Student: How does a small helical protein grip a surface made mostly of loops, where aromatic rings mingle with charged groups and backbone? That is the problem a 79-residue minibinder faces on the Lcl C-terminal domain-containing protein from Desulfonatronum sp. SC1.
The target sequence is: MQTGLMWTKNANMFGSMDWDSATSRCVSLAVDSITGWRLPLIHEFPEIYGATRGEHPFEGIQGDYYWTSTHYTGYGENIRWAMNMLAGSLTRLHHITNRYYIWCVRNTY
The starting binder is: MLKIEGLDFSGVSEYARRVFEEIRIAQEDATPAEMYEEISLRIEELKEMHKRGKETGESYEKNLKLLEELREQAKKQMQ

Predicted structure:
Amino acid sequence: MQTGLMWTKNANMFGSMDWDSATSRCVSLAVDSITGWRLPLIHEFPEIYGATRGEHPFEGIQGDYYWTSTHYTGYGENIRWAMNMLAGSLTRLHHITNRYYIWCVRNTY
Amino acid sequence: MLKIEGLDFSGVSEYARRVFEEIRIAQEDATPAEMYEEISLRIEELKEMHKRGKETGESYEKNLKLLEELREQAKKQMQ
Repeated sequence: MQTGLMWTKNANMFGSMDWDSATSRCVSLAVDSITGWRLPLIHEFPEIYGATRGEHPFEGIQGDYYWTSTHYTGYGENIRWAMNMLAGSLTRLHHITNRYYIWCVRNTY
Repeated sequence: MLKIEGLDFSGVSEYARRVFEEIRIAQEDATPAEMYEEISLRIEELKEMHKRGKETGESYEKNLKLLEELREQAKKQMQ
């Protein structure tokens, strides 16, 4: 996919929060009147992770878990994929009421 | 069911404590085989964090040992 995504410049605009709050916060976000923000999908994070390994314009990146909107459906009910921005790994978080970081993204098309 | 209560977490990092809480909750819905896979992924993540200087020293060593013990418990329960 062409670079059809825009990420907020600050990867820690709101601190950490539970999954439902994270989803709502991205959906309600406006940056300079730009709306349409959301939690990223699981496949969108590795690309931005790679972009942050060198010189990049982003700030506030936490070396911790970041929520995605992607559900894990192998077992259980409330499992979400997340990105560990330090390790560069995807993992499953089973406790959606715990507080983890968010980085909102939007489509640019 | 994995025996997580009673394990000694003194000295482990906040990251480690959250990982073990995630494991404790996951086992409520996961089979032993699924727990084996989950813990294996966490071990690989921990090793990568160690390589990057985040989880080091006695905290790393203790975290790894505890994860390996829990994975062995899961393996035994896969019968």

Tutor: It has to cover the rings while offering partners to the polar groups it buries. At the start, binder helix 1 runs past target D64, Y100, H94 and H95, while helix 2 meets R92, Y65, N84 and A87. All the structures and binding changes here are computed predictions, with nothing measured in a lab. Each variant is compared with the parent, the best design up to that point.

Student: What does N63A do, in binder helix 3?

Tutor: It is predicted to be neutral. Neither asparagine nor alanine keeps up any contact with the target, so the interface has little to gain or lose. The parent stays.

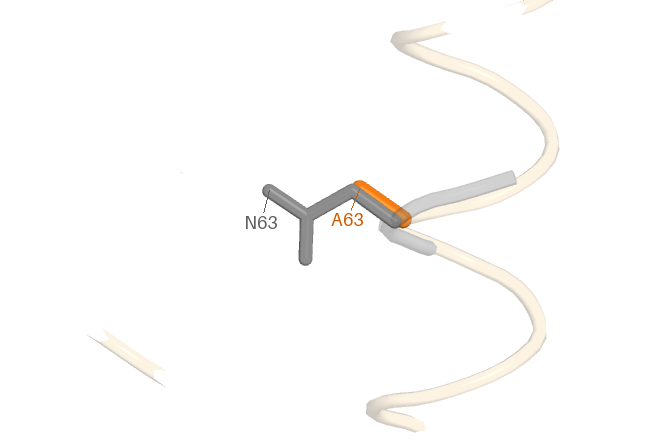
N63A, with no target residue near enough to draw; close-ups show old side chains in gray, new ones in orange and target residues in blue. The close-ups each come from a single predicted structure, whose polar contacts are dashed; only those that persist from model to model count as bonds in the text.

Student: And E37Q with R42E, both in helix 2?

Tutor: That variant ranks far worse and is dropped. Binder E37 has no lasting contact in the parent, but R42 hydrogen-bonds to target Y65 and the backbone of R92. Glutamate cannot donate those bonds, which may matter, though the variant has no reliable placement and the two substitutions are not separated.

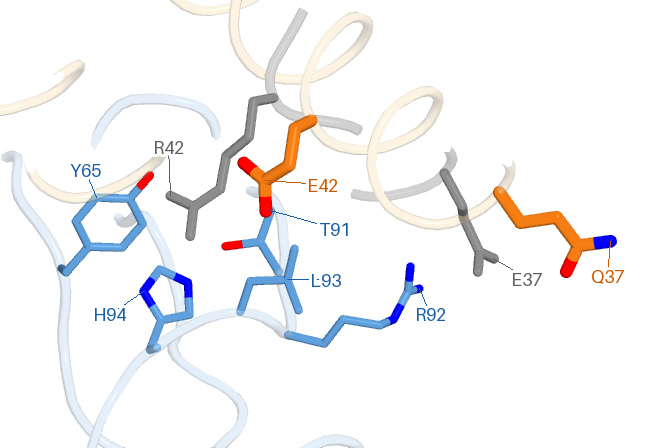
R42E and E37Q, with target Y65, T91, R92, L93 and H94.

Student: What about R42L alone?

Tutor: Predicted binding is essentially unchanged, so the parent stays. Leucine gives up the arginine's hydrogen bonds and rests against target L93. Binder E37 gains a salt bridge to R92, and E22 trades bonds to the H94 backbone and Y100 for one to N98. The new contacts seem to offset the losses, so position 42 need not be positive.

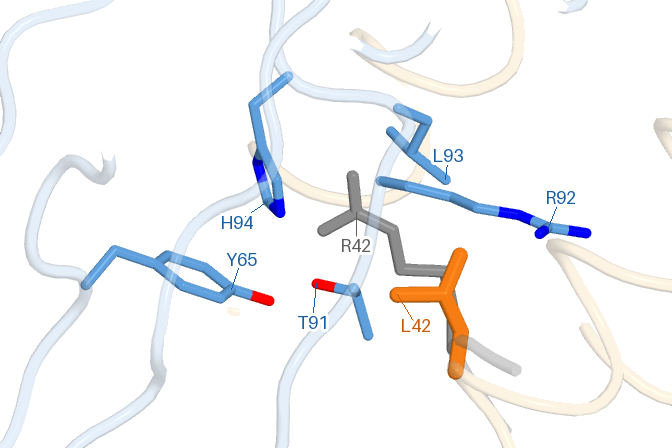
R42L, with target Y65, T91, R92, L93 and H94.

Student: Suppose R42W comes with A30L.

Tutor: The pair comes out behind in the prediction and is set aside. In the parent, A30 sits in the loop between helices 1 and 2, against target Y75. Leucine there, or a bulky indole at 42, might fit poorly, but the docking is too uncertain to tell.

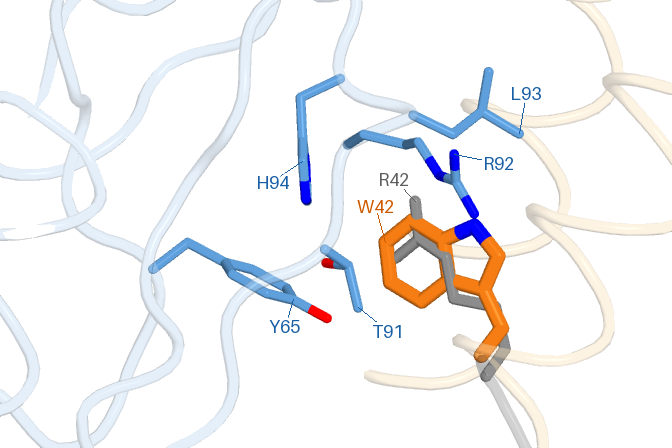
R42W, with target Y65, T91, R92, L93 and H94.

Student: How do E21M and E38L fare?

Tutor: They are predicted to be strongly deleterious, and no dependable pose emerges. The parent keeps E21, which touches target H95 from helix 1, and E38, which lies against H94 and forms a salt bridge with R92 from helix 2. Losing that charge pair is a plausible cost, though E21M could contribute.

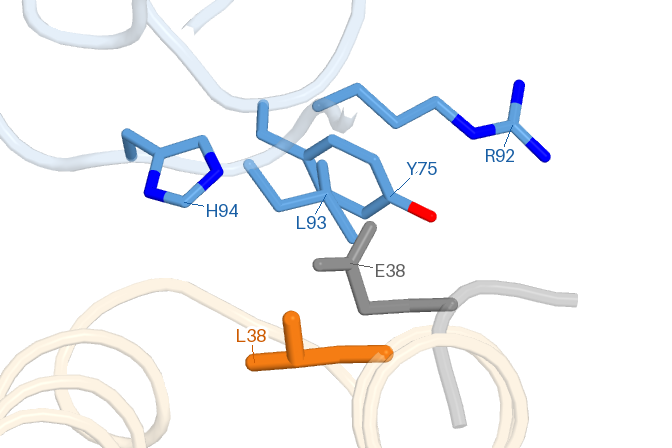
E38L, with target Y75, R92, L93 and H94.

Student: And R42L together with M49W?

Tutor: This variant is far inferior by the score and is discarded. Binder M49, in helix 2, nestles against target L86 and A87. Since R42L alone is neutral, suspicion falls on the tryptophan, perhaps too large and rigid to replace a flexible methionine. There is no trustworthy structure to confirm that.

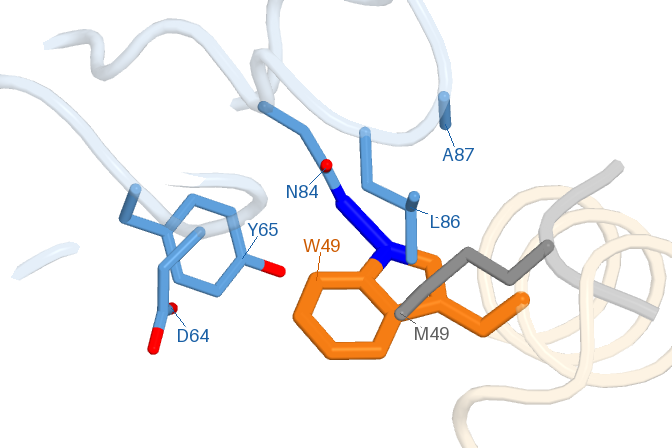
M49W, with target D64, Y65, N84, L86 and A87.

Student: What happens with A30R and E48S?

Tutor: They rank level with the parent and are not kept. Binder R30 still touches target Y75 and also reaches I79. In helix 2, S48 stays against A87 and adds a hydrogen bond to its backbone. Contacts elsewhere are both gained and lost, so local additions need not improve the whole.

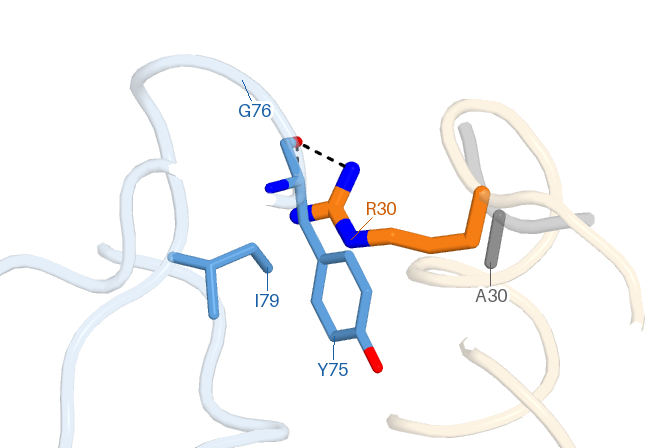
A30R, with target Y75, G76 and I79.

Student: How about E45Q with M49F?

Tutor: Predicted binding is much weaker, with no clear docking, and the parent stands. Its E45, in helix 2, hydrogen-bonds to target Y65, N84 and S89. A carboxylate accepts bonds at both oxygens, and glutamine swaps one of those for a donor. That could upset the network, but the new ring at 49 might equally be responsible.

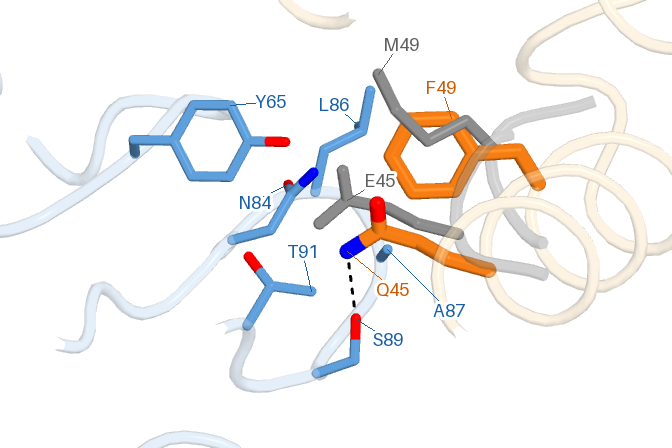
E45Q and M49F, with target Y65, N84, L86, A87, S89 and T91.

Student: And A26F with E45S?

Tutor: These also rank far worse and are left behind. Serine is probably too short to span the partners of E45, while phenylalanine adds bulk where A26, in helix 1, lies against target H94. With the binder's position unresolved, either could account for the result.

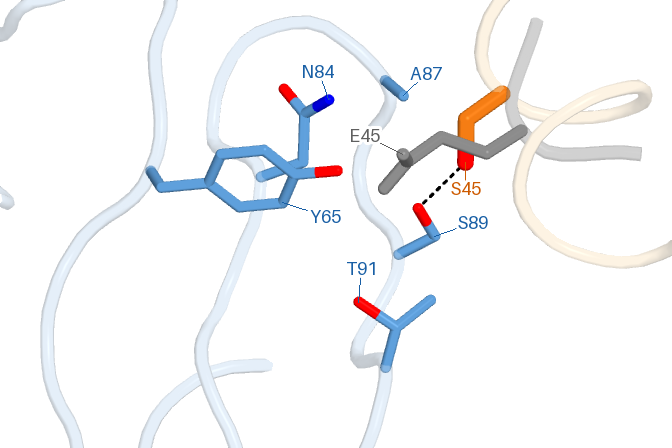
E45S, with target Y65, N84, A87, S89 and T91.

Student: What does E37S do by itself?

Tutor: It makes no appreciable difference to the ranking, so E37 remains. Serine gains a hydrogen bond to target R92, where the glutamate had no stable partner. Meanwhile binder E22, I25 and A26 lose contacts with H94 as others form, which may explain the even balance.

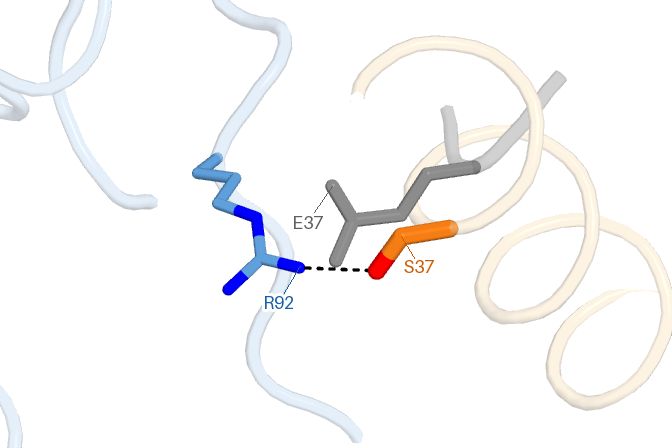
E37S, with target R92.

Student: What about F9K with Y15R?

Tutor: This variant ranks better and becomes the parent. Binder loop position 9 stays off the target. In helix 1, R15 leans on target Y65 as the tyrosine did, and V19 joins it, although the bonds from E45 to S89 and from R52 to the L86 backbone disappear. A positive charge may suit the neighborhood of target D64, but these contacts do not clearly explain the gain or assign it to either substitution.

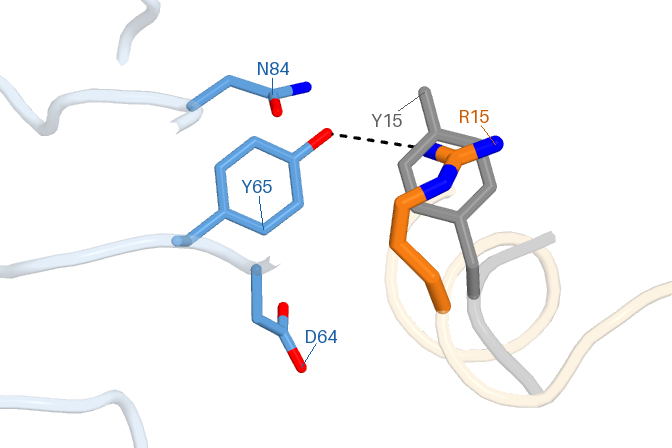
Y15R, with target D64, Y65 and N84.

Student: On that parent, what does E45Y do?

Tutor: It comes out far behind in the prediction and is rejected. Binder E45 both touches and hydrogen-bonds to target Y65 and N84, and with tyrosine the binder finds no convincing position. This lone substitution shows that the position matters. I infer that a large neutral ring cannot stand in for a compact, charged acceptor here.

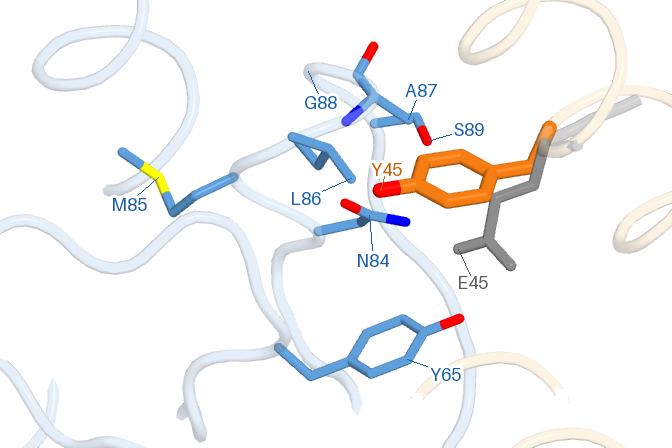
E45Y laid onto the parent's pose, with target Y65 and N84 through S89.

Student: And E45H with A30V?

Tutor: That pair is far inferior by the score too, with uncertain docking, so the parent holds. Histidine can hydrogen-bond, but its shape and charge differ from glutamate's. Valine beside target Y75 may contribute, yet every variant lacking E45 so far falls a long way, which suggests a need for the carboxylate.

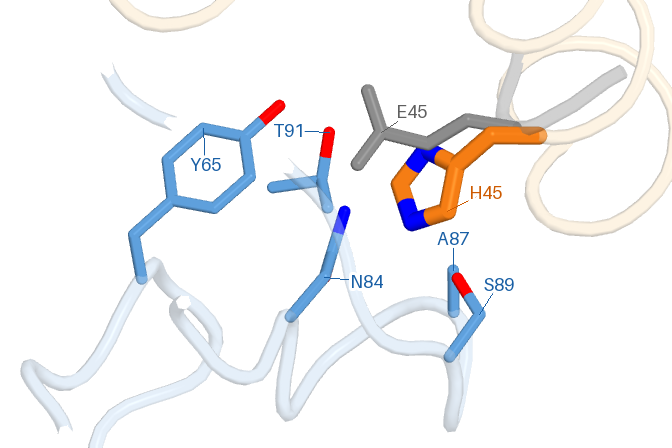
E45H laid onto the parent's pose, with target Y65, N84, A87, S89 and T91.

Student: How does R18F fare, in helix 1?

Tutor: Predicted binding is weaker, and R18 is retained. The arginine forms a salt bridge with target D64 and lies against Y100. Phenylalanine could in principle meet the ring, but offers the aspartate no charge. That is a likely reason, though the variant's pose is unreliable.

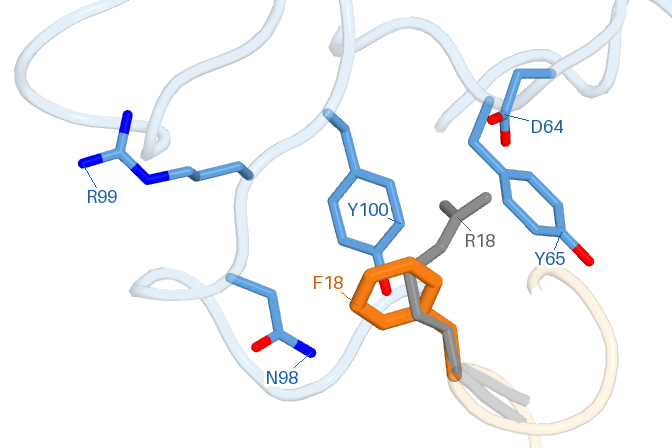
R18F laid onto the parent's pose, with target D64, Y65, N98, R99 and Y100.

Student: What about I23L and D29E, in the same helix?

Tutor: Together they are predicted to be beneficial, and both are carried forward. Binder position 23 has no persistent target contact either way. E29 keeps the aspartate's contact with target G76 and adds a hydrogen bond to the E77 backbone. The extra methylene may supply the reach, although I23L could be helping from within the binder.

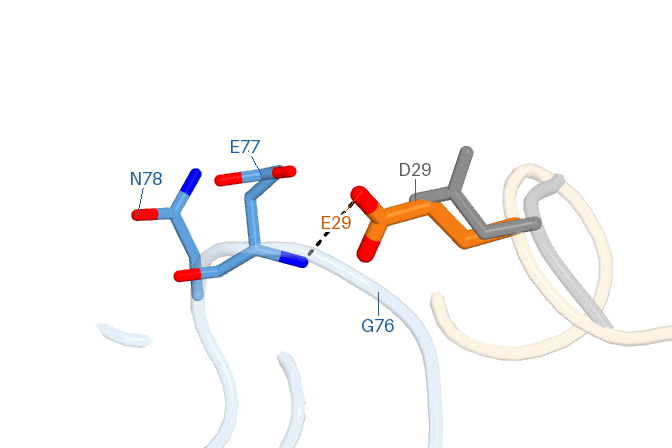
D29E, with target G76, E77 and N78.

Student: Then what do E29M and A30M do?

Tutor: They rank worse and are not adopted. The binder docks differently: M29 lies among target P46, Y49, M83 and G88 through L90, with a backbone hydrogen bond to L90, while M30 meets W81. Their former contacts with Y75, G76 and E77 are gone. The methionines may favor a more hydrophobic patch, but a residue with more neighbors does not guarantee a better interface.

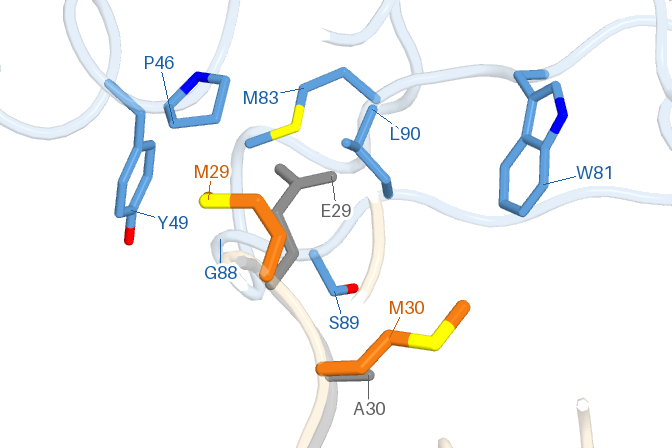
E29M and A30M, with the parent laid onto the new pose and target P46, Y49, W81, M83, G88, S89 and L90 drawn.

Student: And E21H with E38W?

Tutor: Predicted binding is much weaker, so both glutamates stay. Binder E21 only grazes target H95, and H21 holds no contact. W38 lies against Y75, I79 and L93 and bonds to the L93 backbone, but forfeits the salt bridge to R92 and the hydrogen bond to Y75. Binder E37 picks up R92, while E22 loses contacts with L93, H95 and Y100. As with E38L, the result suggests a preference for an acid at 38, though position 21 changes in both variants.

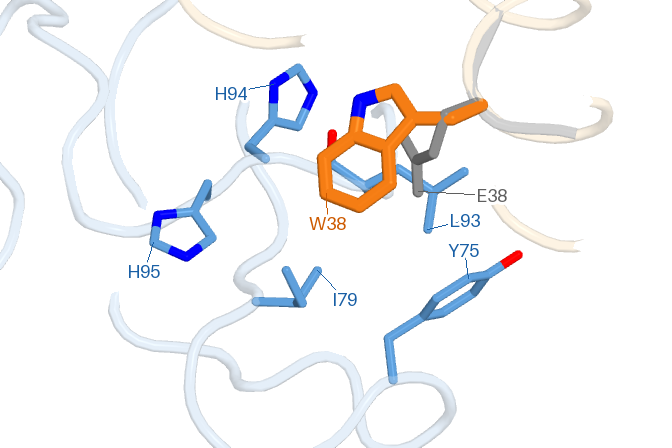
E38W, with the parent laid onto the new pose and target Y75, I79, L93, H94 and H95 drawn.

Student: What does I25K do, in helix 1?

Tutor: It comes out far ahead in the prediction and becomes the parent. Isoleucine touches target H94 and H95. Lysine keeps the H95 contact and also hydrogen-bonds to T97 and N98. Binder E29 gains bonds to the side chain and backbone of N78, and A26 meets L93, while E22 lets go of L93 and the backbone of H94 and H95. Lysine seems suited to this loop because its carbon chain can lie along a ring while its amine reaches the polar groups beyond.

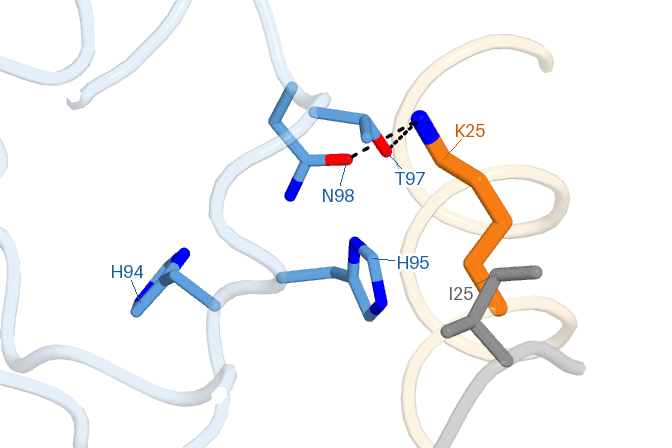
I25K, with target H94, H95, T97 and N98.

Student: Which design is best overall?

Tutor: That one, carrying F9K, Y15R, I23L, I25K and D29E. It ranks far better than the start, and its interface is predicted with confidence.
Its sequence is: MLKIEGLDKSGVSERARRVFEELRKAQEEATPAEMYEEISLRIEELKEMHKRGKETGESYEKNLKLLEELREQAKKQMQ

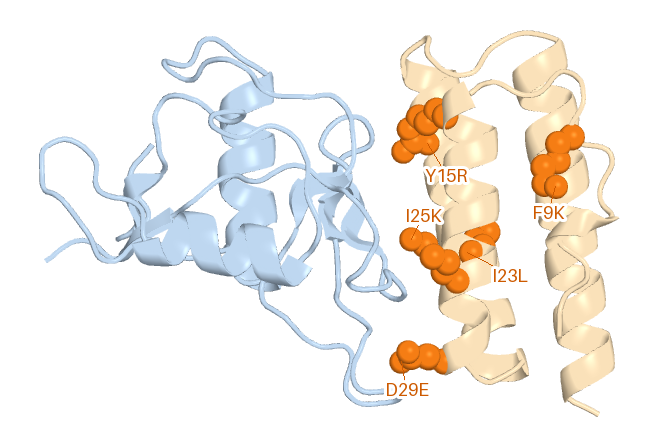
The final complex, with the target in pale blue, the binder in pale orange and side chains that differ from the start as orange spheres.

Student: So what does this target want from a binder?

Tutor: The predictions favor long polar side chains matched to particular partners. On binder helix 1, the clearest gain is K25, reaching target T97 and N98. R18 pairs with D64, as R15 also does in the final model. E22 bonds to Y100 and E29 to N78, although the evidence for R15 and E29 comes from paired substitutions.

On helix 2, they favor E45 for its hydrogen bonds to target Y65, N84 and S89, probably an acid at 38 facing R92, and a flexible methionine at 49 against L86. Position 42 accepts arginine or leucine, and serine is tolerated at 37.

They disfavor trading the charged residues at 18 and 45 for aromatic rings. Less certainly, they argue against hydrophobic replacements at 29 and 38, an acid or tryptophan at 42, and bulky rings at 49. On this surface, the predictions favor keeping the charge pairs and hydrogen bonds over adding hydrophobic bulk.